Nanobody variants against a bacterial mobilization protein

The nanobody covered a surface of the bacterial mobilization protein made up of a helical patch and the proline-rich loop that follows it, which leads into a highly charged tail.

Target sequence: MTEKLSKKFPEEPTPPKDSKPAPLTRLEKLQHQQAKLAKQIALVKNREKQTERKLDTRRKILVGSTLMTEAETNPELDATITQLLNRYLKREDDRKLFPQIPPVHRKDKEDRKEKATA

Starting nanobody: EVQLLESGGGEVQPGGSLRLSCAASGFTVSKFFMHWYRQAPGKQREWVSTIDTESDLSYASSVKGRFTISRDNAKNTLYLQMSSLRAEDTAVYYCAKLGWSLSPGQSSGYWGQGTLVTVKP

Predicted starting complex, target first:
Amino acid sequence: MTEKLSKKFPEEPTPPKDSKPAPLTRLEKLQHQQAKLAKQIALVKNREKQTERKLDTRRKILVGSTLMTEAETNPELDATITQLLNRYLKREDDRKLFPQIPPVHRKDKEDRKEKATA
Amino acid sequence: EVQLLESGGGEVQPGGSLRLSCAASGFTVSKFFMHWYRQAPGKQREWVSTIDTESDLSYASSVKGRFTISRDNAKNTLYLQMSSLRAEDTAVYYCAKLGWSLSPGQSSGYWGQGTLVTVKP
């Protein structure tokens, strides 16, 4: 039964022809349906974006908690995380959450040559 | 087993200089961020300076240009060279190795016992 779609005539051939929209009215009706469908598509896309954002946030939290757990007993990883935090955290409010890094982000490039040599 | 021992504090006139030392044992100083903090009487402990694992230096604005942090890897020792000292620099100075553990109410690292610096008017 592969041709069942070809019988898509209205089941009631008696609908008054006078109830059919004028050609301009029919076009407006189709434009309305198109806009309504486009709005529905946008809502679905927005829900999908929100779900992906929530999963991404959860992935970041899981990575962070895993690293924090290992760093408690792994000094080399602890030092690496500290170095990365110092490198990438720019905002003073964020840096203050981590006492192991200086509270100010280093902007001063002339002090790079100050060395701890004997 | 980690130990930090500060020395070099004392009394000095305004404009004078002192060099503080922090002898470390139980770890290699160059592998960690090392810090100087200070605490004036009746005040909270405040950050002074940091040397990172790549020898990049950071200073609090109140001491920049007057203090220099350094380390000697052969002696496993951290230094703070203080110059142009002022009365407001009077404090107990601590060196610190701060760790990842951030549990509330626990020590967040290892601290020395401190060395007193007094700048007399």

All structures and outcomes here came from computed predictions of the interface, not from measurement. Residues are numbered sequentially along each chain, without an antibody numbering scheme. In the starting design, which served as the first lead, CDR1 and CDR3 spanned the helices and the beginning of the loop, while framework residue W47 and CDR2 followed the loop toward the tail.

With F33R/L57N, the binder was predicted to grip the target far worse. In CDR1, F33 had rested against target T82, Q83, N86 and P102, and in CDR2, L57 had met target E114. The variant could not be placed reliably, so its contacts were unknown. Putting a charge where a ring had bridged helix and loop was a plausible cause, though the mutations were not separated.

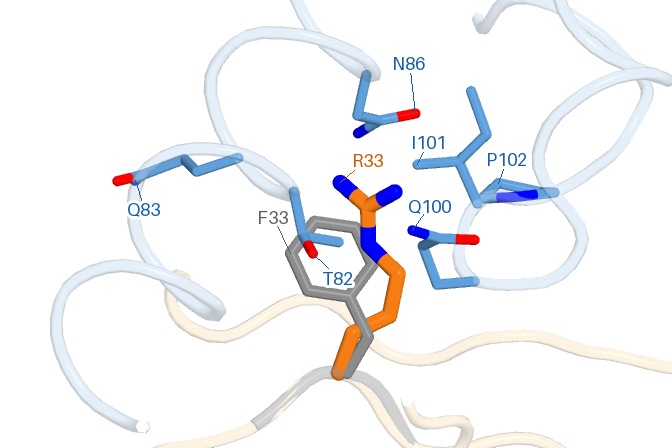
F33R overlaid on the earlier pose near target T82, Q83, N86 and P102, with the old side chain gray, the new one orange and target residues blue. Dashes in these pictures mark polar contacts in a single prediction; the text goes by what most predictions agree on, which may be fewer bonds.

F33N/W100T yielded a binder expected to hold the target far less firmly than the current lead. In CDR3, W100 had lain among target M68, A71, D78, I81, L85 and F98, a mostly hydrophobic patch. No dependable pose emerged, but two small polar side chains probably could not replace the surface that the two aromatics had covered.

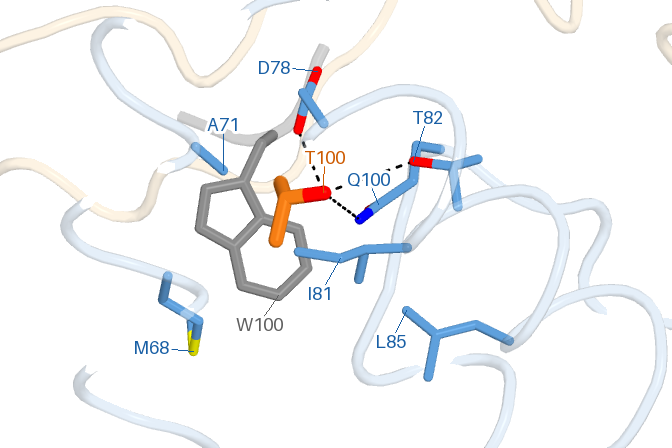
W100T with target M68, A71, D78, I81 and L85.

When F32P/T50N was tried, modelled binding held steady. Proline gave up the contacts of binder F32 with target P75 and A79, while N50 met target P102 as threonine had. Binder F33 gained target I101, and binder H35 traded packing against Q100 for I101 and P102. The ring at position 32 appeared dispensable, and the starting design remained the lead.

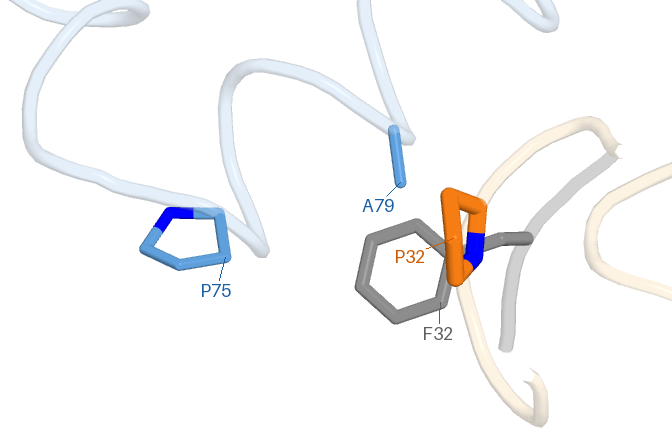
F32P with target P75 and A79.

Computed scoring placed F33E/L102W below the current lead. Binder L102 had touched target P99, and F33 had lain between the helix and target P102. The new pose was too uncertain to interpret. A carboxylate may have been a poor substitute for the ring, although the bulky tryptophan could also have contributed.

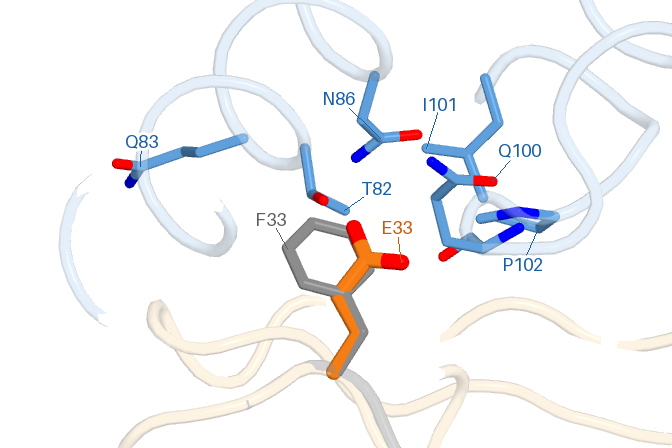
F33E overlaid on the earlier pose near target T82, Q83, N86 and P102.

The L57R/L102Y variant was predicted to be about as able to bind as the current lead. Binder R57 lost the contact with target E114. Binder Y102 left target P99 for M68, T69 and E72, hydrogen bonding to the backbone of the first two. Gains and losses may have cancelled, and neither mutation was kept.

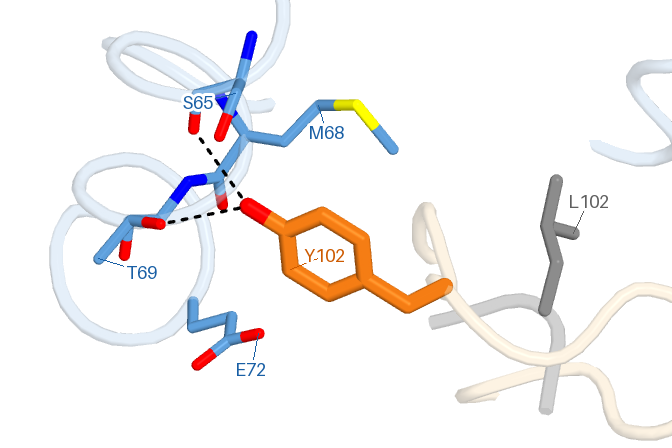
L102Y near target M68, T69 and E72, with the old binder overlaid on the new pose.

With F33K/S108R, the modelled grip on the target was worse. Binder S108 had made no persistent contact, whereas F33 had touched both helix and loop. Suspicion therefore fell on the lysine, but without a trustworthy pose an effect of R108 could not be excluded.

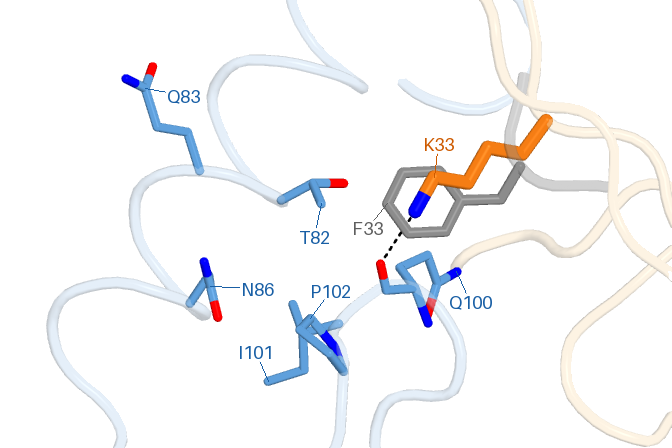
F33K with target T82, Q83, N86 and P102.

D56Y/G99Y yielded a binder predicted to hold about as firmly as the current lead, and was set aside. Binder D56 had formed a salt bridge with target R106, while Y56 only grazed D111 and R112. Position 99 stayed at the fringe of target D78 and Q100, and binder W100 lost target A71. The salt bridge did not seem essential.

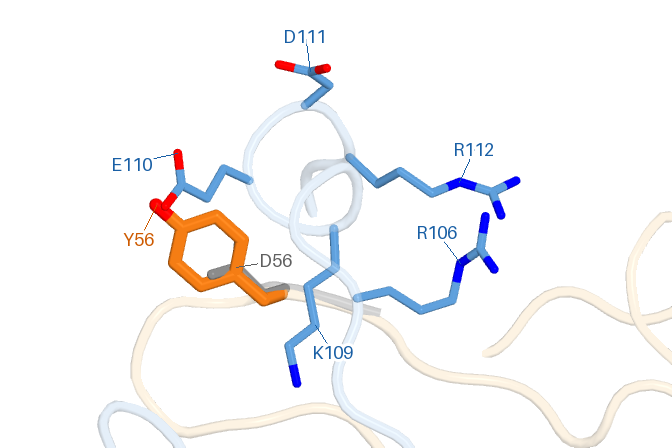
D56Y with target R106, D111 and R112.

When F33H/Y59L was tried, predicted binding dropped. Binder Y59 had only brushed target V104, so the loss of F33 was the likelier cause, though the variant could not be positioned with confidence. Every replacement at position 33 had been more polar than phenylalanine, suggesting that hydrophobicity mattered there as well as ring shape.

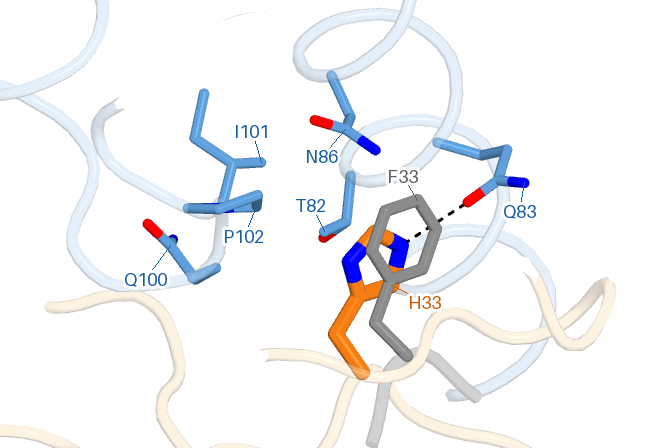
F33H with target T82, Q83, N86 and P102.

Computed scoring put I51R/G99R above the starting design, making it the current lead. Neither arginine engaged closely: R51 skimmed target A116 and T117 where isoleucine had rested on A116, and R99 skimmed E72, P99 and Q100. The binder shifted, however, bringing its F33 against target Q100 and I101 and its D52 into a hydrogen bond with Q83, while its F32 and L98 lost contacts. Any benefit from the arginines was probably indirect.

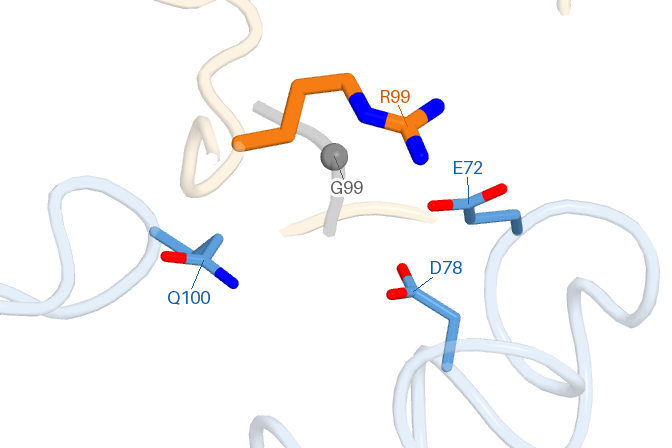
G99R with target E72, D78 and Q100.

The L57F/W100Y variant was expected to bind about as well as the current lead and was not retained. Binder position 57 moved from target A116 to E114 and K115, and neighbouring CDR2 residues lost contacts. Like tryptophan in this pose, Y100 lay against target M68 and F98 and made a backbone hydrogen bond to Q100, so a smaller ring seemed sufficient.

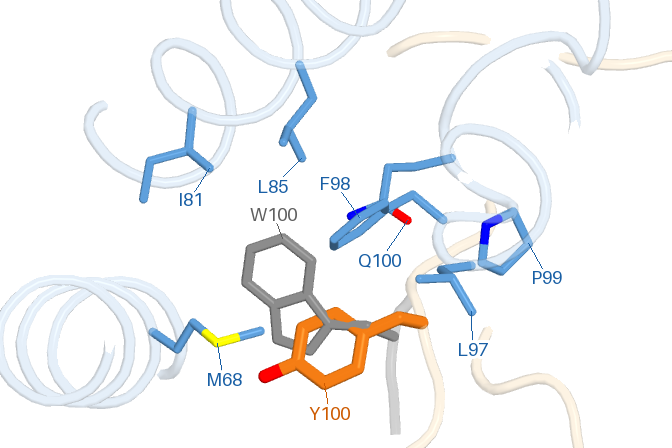
W100Y with target M68, F98 and Q100.

With S58Y/R99S, the binder was predicted to grip better, and both mutations were carried forward. Binder S58 had reached only target P102, whereas Y58 also lay along R106 and K107 and hydrogen bonded to N86. Position 99 remained peripheral. The pose shifted again, undoing the recent gains at binder F33 and D52 but giving target E110 a salt bridge with R51 and a backbone hydrogen bond with S55. Tyrosine plausibly helped by covering the loop with its ring while its hydroxyl reached the helix.

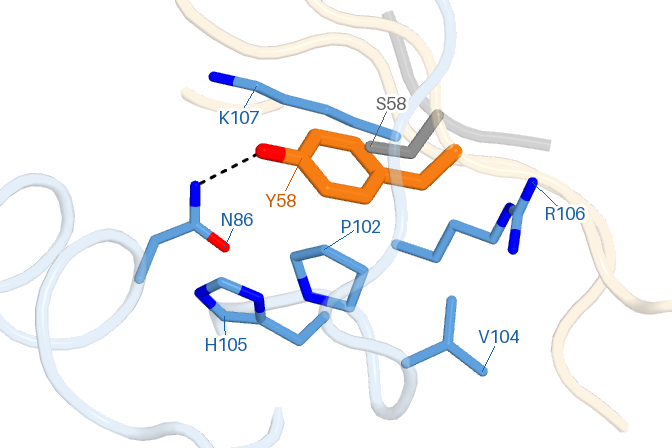
S58Y with target N86, P102, R106 and K107.

H35I/Y59I yielded a binder computed to hold less firmly than the current lead. Binder H35 had hydrogen bonded to the backbone of target Q100 and touched I101, while I35 kept only packing against Q100. Binder I59 gained a backbone hydrogen bond to target D108, but the bond between binder S55 and target E110 disappeared. The lost polar contacts may have outweighed the gain.

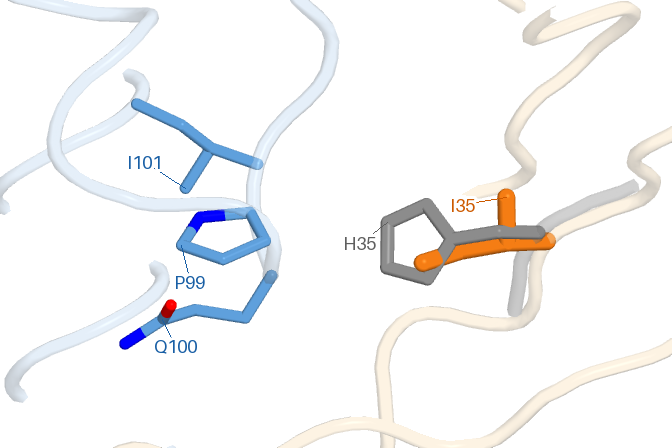
H35I with target P99, Q100 and I101.

When Y58V/S99L was tried, modelled binding fell sharply. Binder V58 touched target P102 and V104 but no longer reached N86, R106 or K107. The binder moved, and its R51 and S55 both released target E110. Since L99 was as marginal to the interface as serine had been, removal of the tyrosine was the more likely explanation.

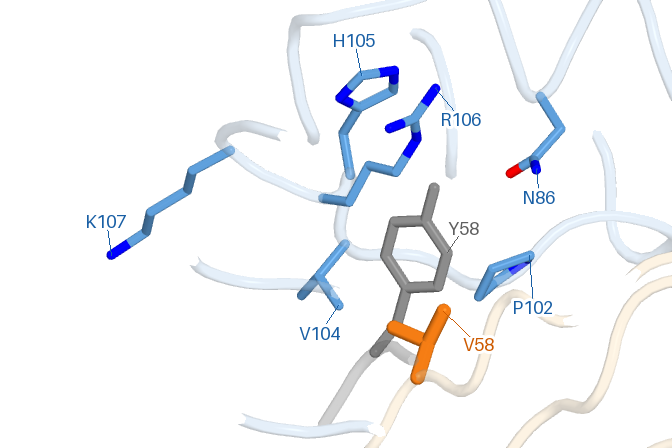
Y58V with target N86, P102, V104, R106 and K107.

Computed scoring ranked W100L/S107L above the current lead, which it replaced. Binder L100 retained target M68 and F98 and the backbone hydrogen bond to D78, and added I81 and Q100. Binder L107 settled against target P99, where serine had made no lasting contact, and binder G105 formed a backbone hydrogen bond with target L97. The leucines seemed to fit CDR3 more closely to this largely nonpolar surface, though their separate contributions were unresolved.

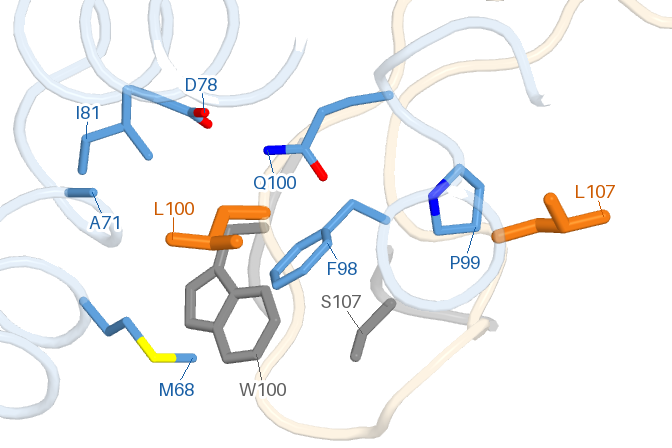
W100L/S107L with target M68, I81, F98, P99 and Q100.

The F32I/L100Y variant was predicted to leave binding about the same, so the lead stood. Binder I32 lost target P75 and A79, again suggesting a minor role for that position. Binder Y100 kept target M68 and F98 but lost I81, Q100 and the bond to D78. New contacts from binder P104 to target L97 and P99 may have compensated.

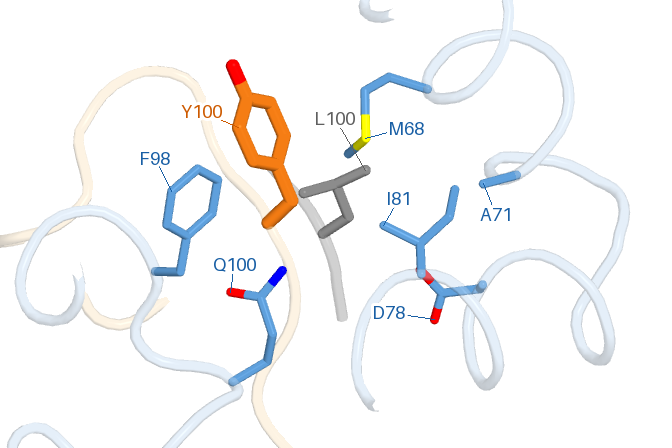
L100Y with target M68, D78, I81 and F98.

With S99N/L107V, the expected grip was about the same, and the lead was unchanged. Binder N99, like serine, made only glancing contact with target D78 and Q100. Binder V107 preserved the contact with target P99, for which a shorter aliphatic side chain apparently sufficed.

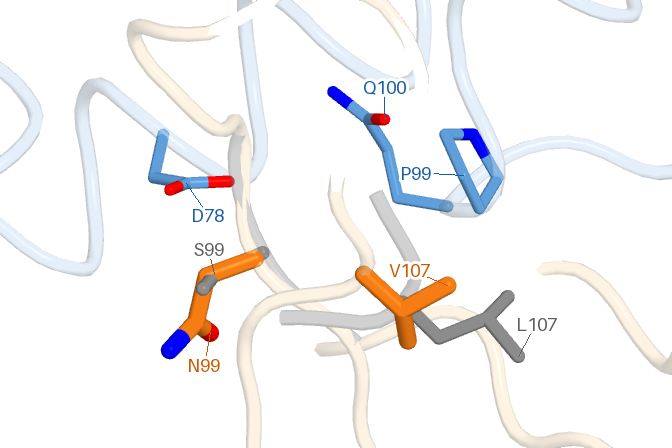
S99N/L107V with target D78, P99 and Q100.

Y58K/L107I yielded a binder predicted to hold far less firmly than the current lead. Binder I107 still met target P99. Binder K58 touched target P102 and D108, but lost N86, R106 and K107 and sat near the like charge of R112. As the pose shifted, both links to target E110 broke and binder W47 left V104. The parallel with the valine variant pointed to loss of the tyrosine, perhaps aggravated by repulsion.

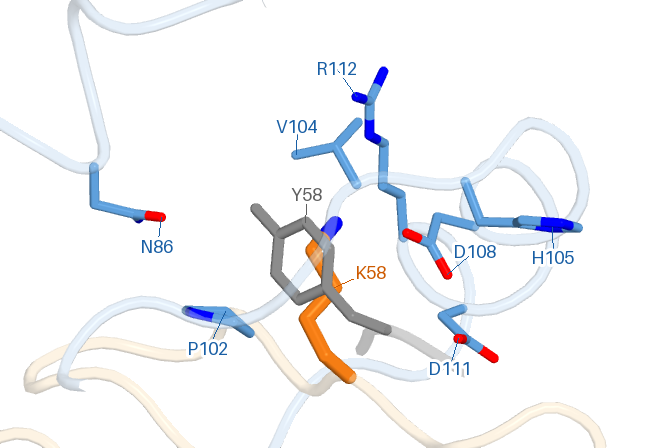
Y58K with target N86, P102, D108 and R112.

The best design overall carried I51R/S58Y/G99S/W100L/S107L. Its predicted binding was far better than that of the start, and its interface was modelled with moderate confidence.

Final nanobody: EVQLLESGGGEVQPGGSLRLSCAASGFTVSKFFMHWYRQAPGKQREWVSTRDTESDLYYASSVKGRFTISRDNAKNTLYLQMSSLRAEDTAVYYCAKLSLSLSPGQLSGYWGQGTLVTVKP

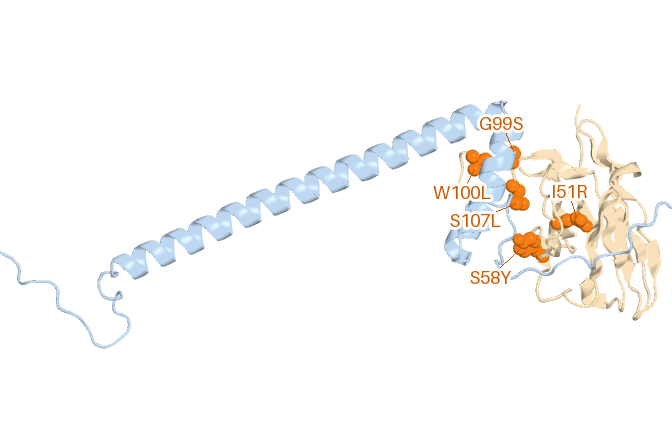
The whole final complex, with the target pale blue, the binder pale orange and side chains that differ from the start as orange spheres.

The predictions favored a binder that held the target's helices and loop together. That meant phenylalanine at binder position 33, against target T82, Q83, N86 and P102, and tyrosine at 58, covering the loop while hydrogen bonding to N86. Histidine at 35 offered a hydrogen bond to the target Q100 backbone, and arginine at 51 a charge partner for target E110. In CDR3, the favored combination was leucine at 100 against target M68 and F98, where aromatics were also tolerated, and an aliphatic residue at 107 against target P99. Binder positions 32 and 99 appeared permissive. Although the evidence came from paired mutations, the predictions argued against polar or charged residues at 33, valine or lysine at 58, loss of the hydrogen bond at 35 and, less certainly, a small polar residue at 100.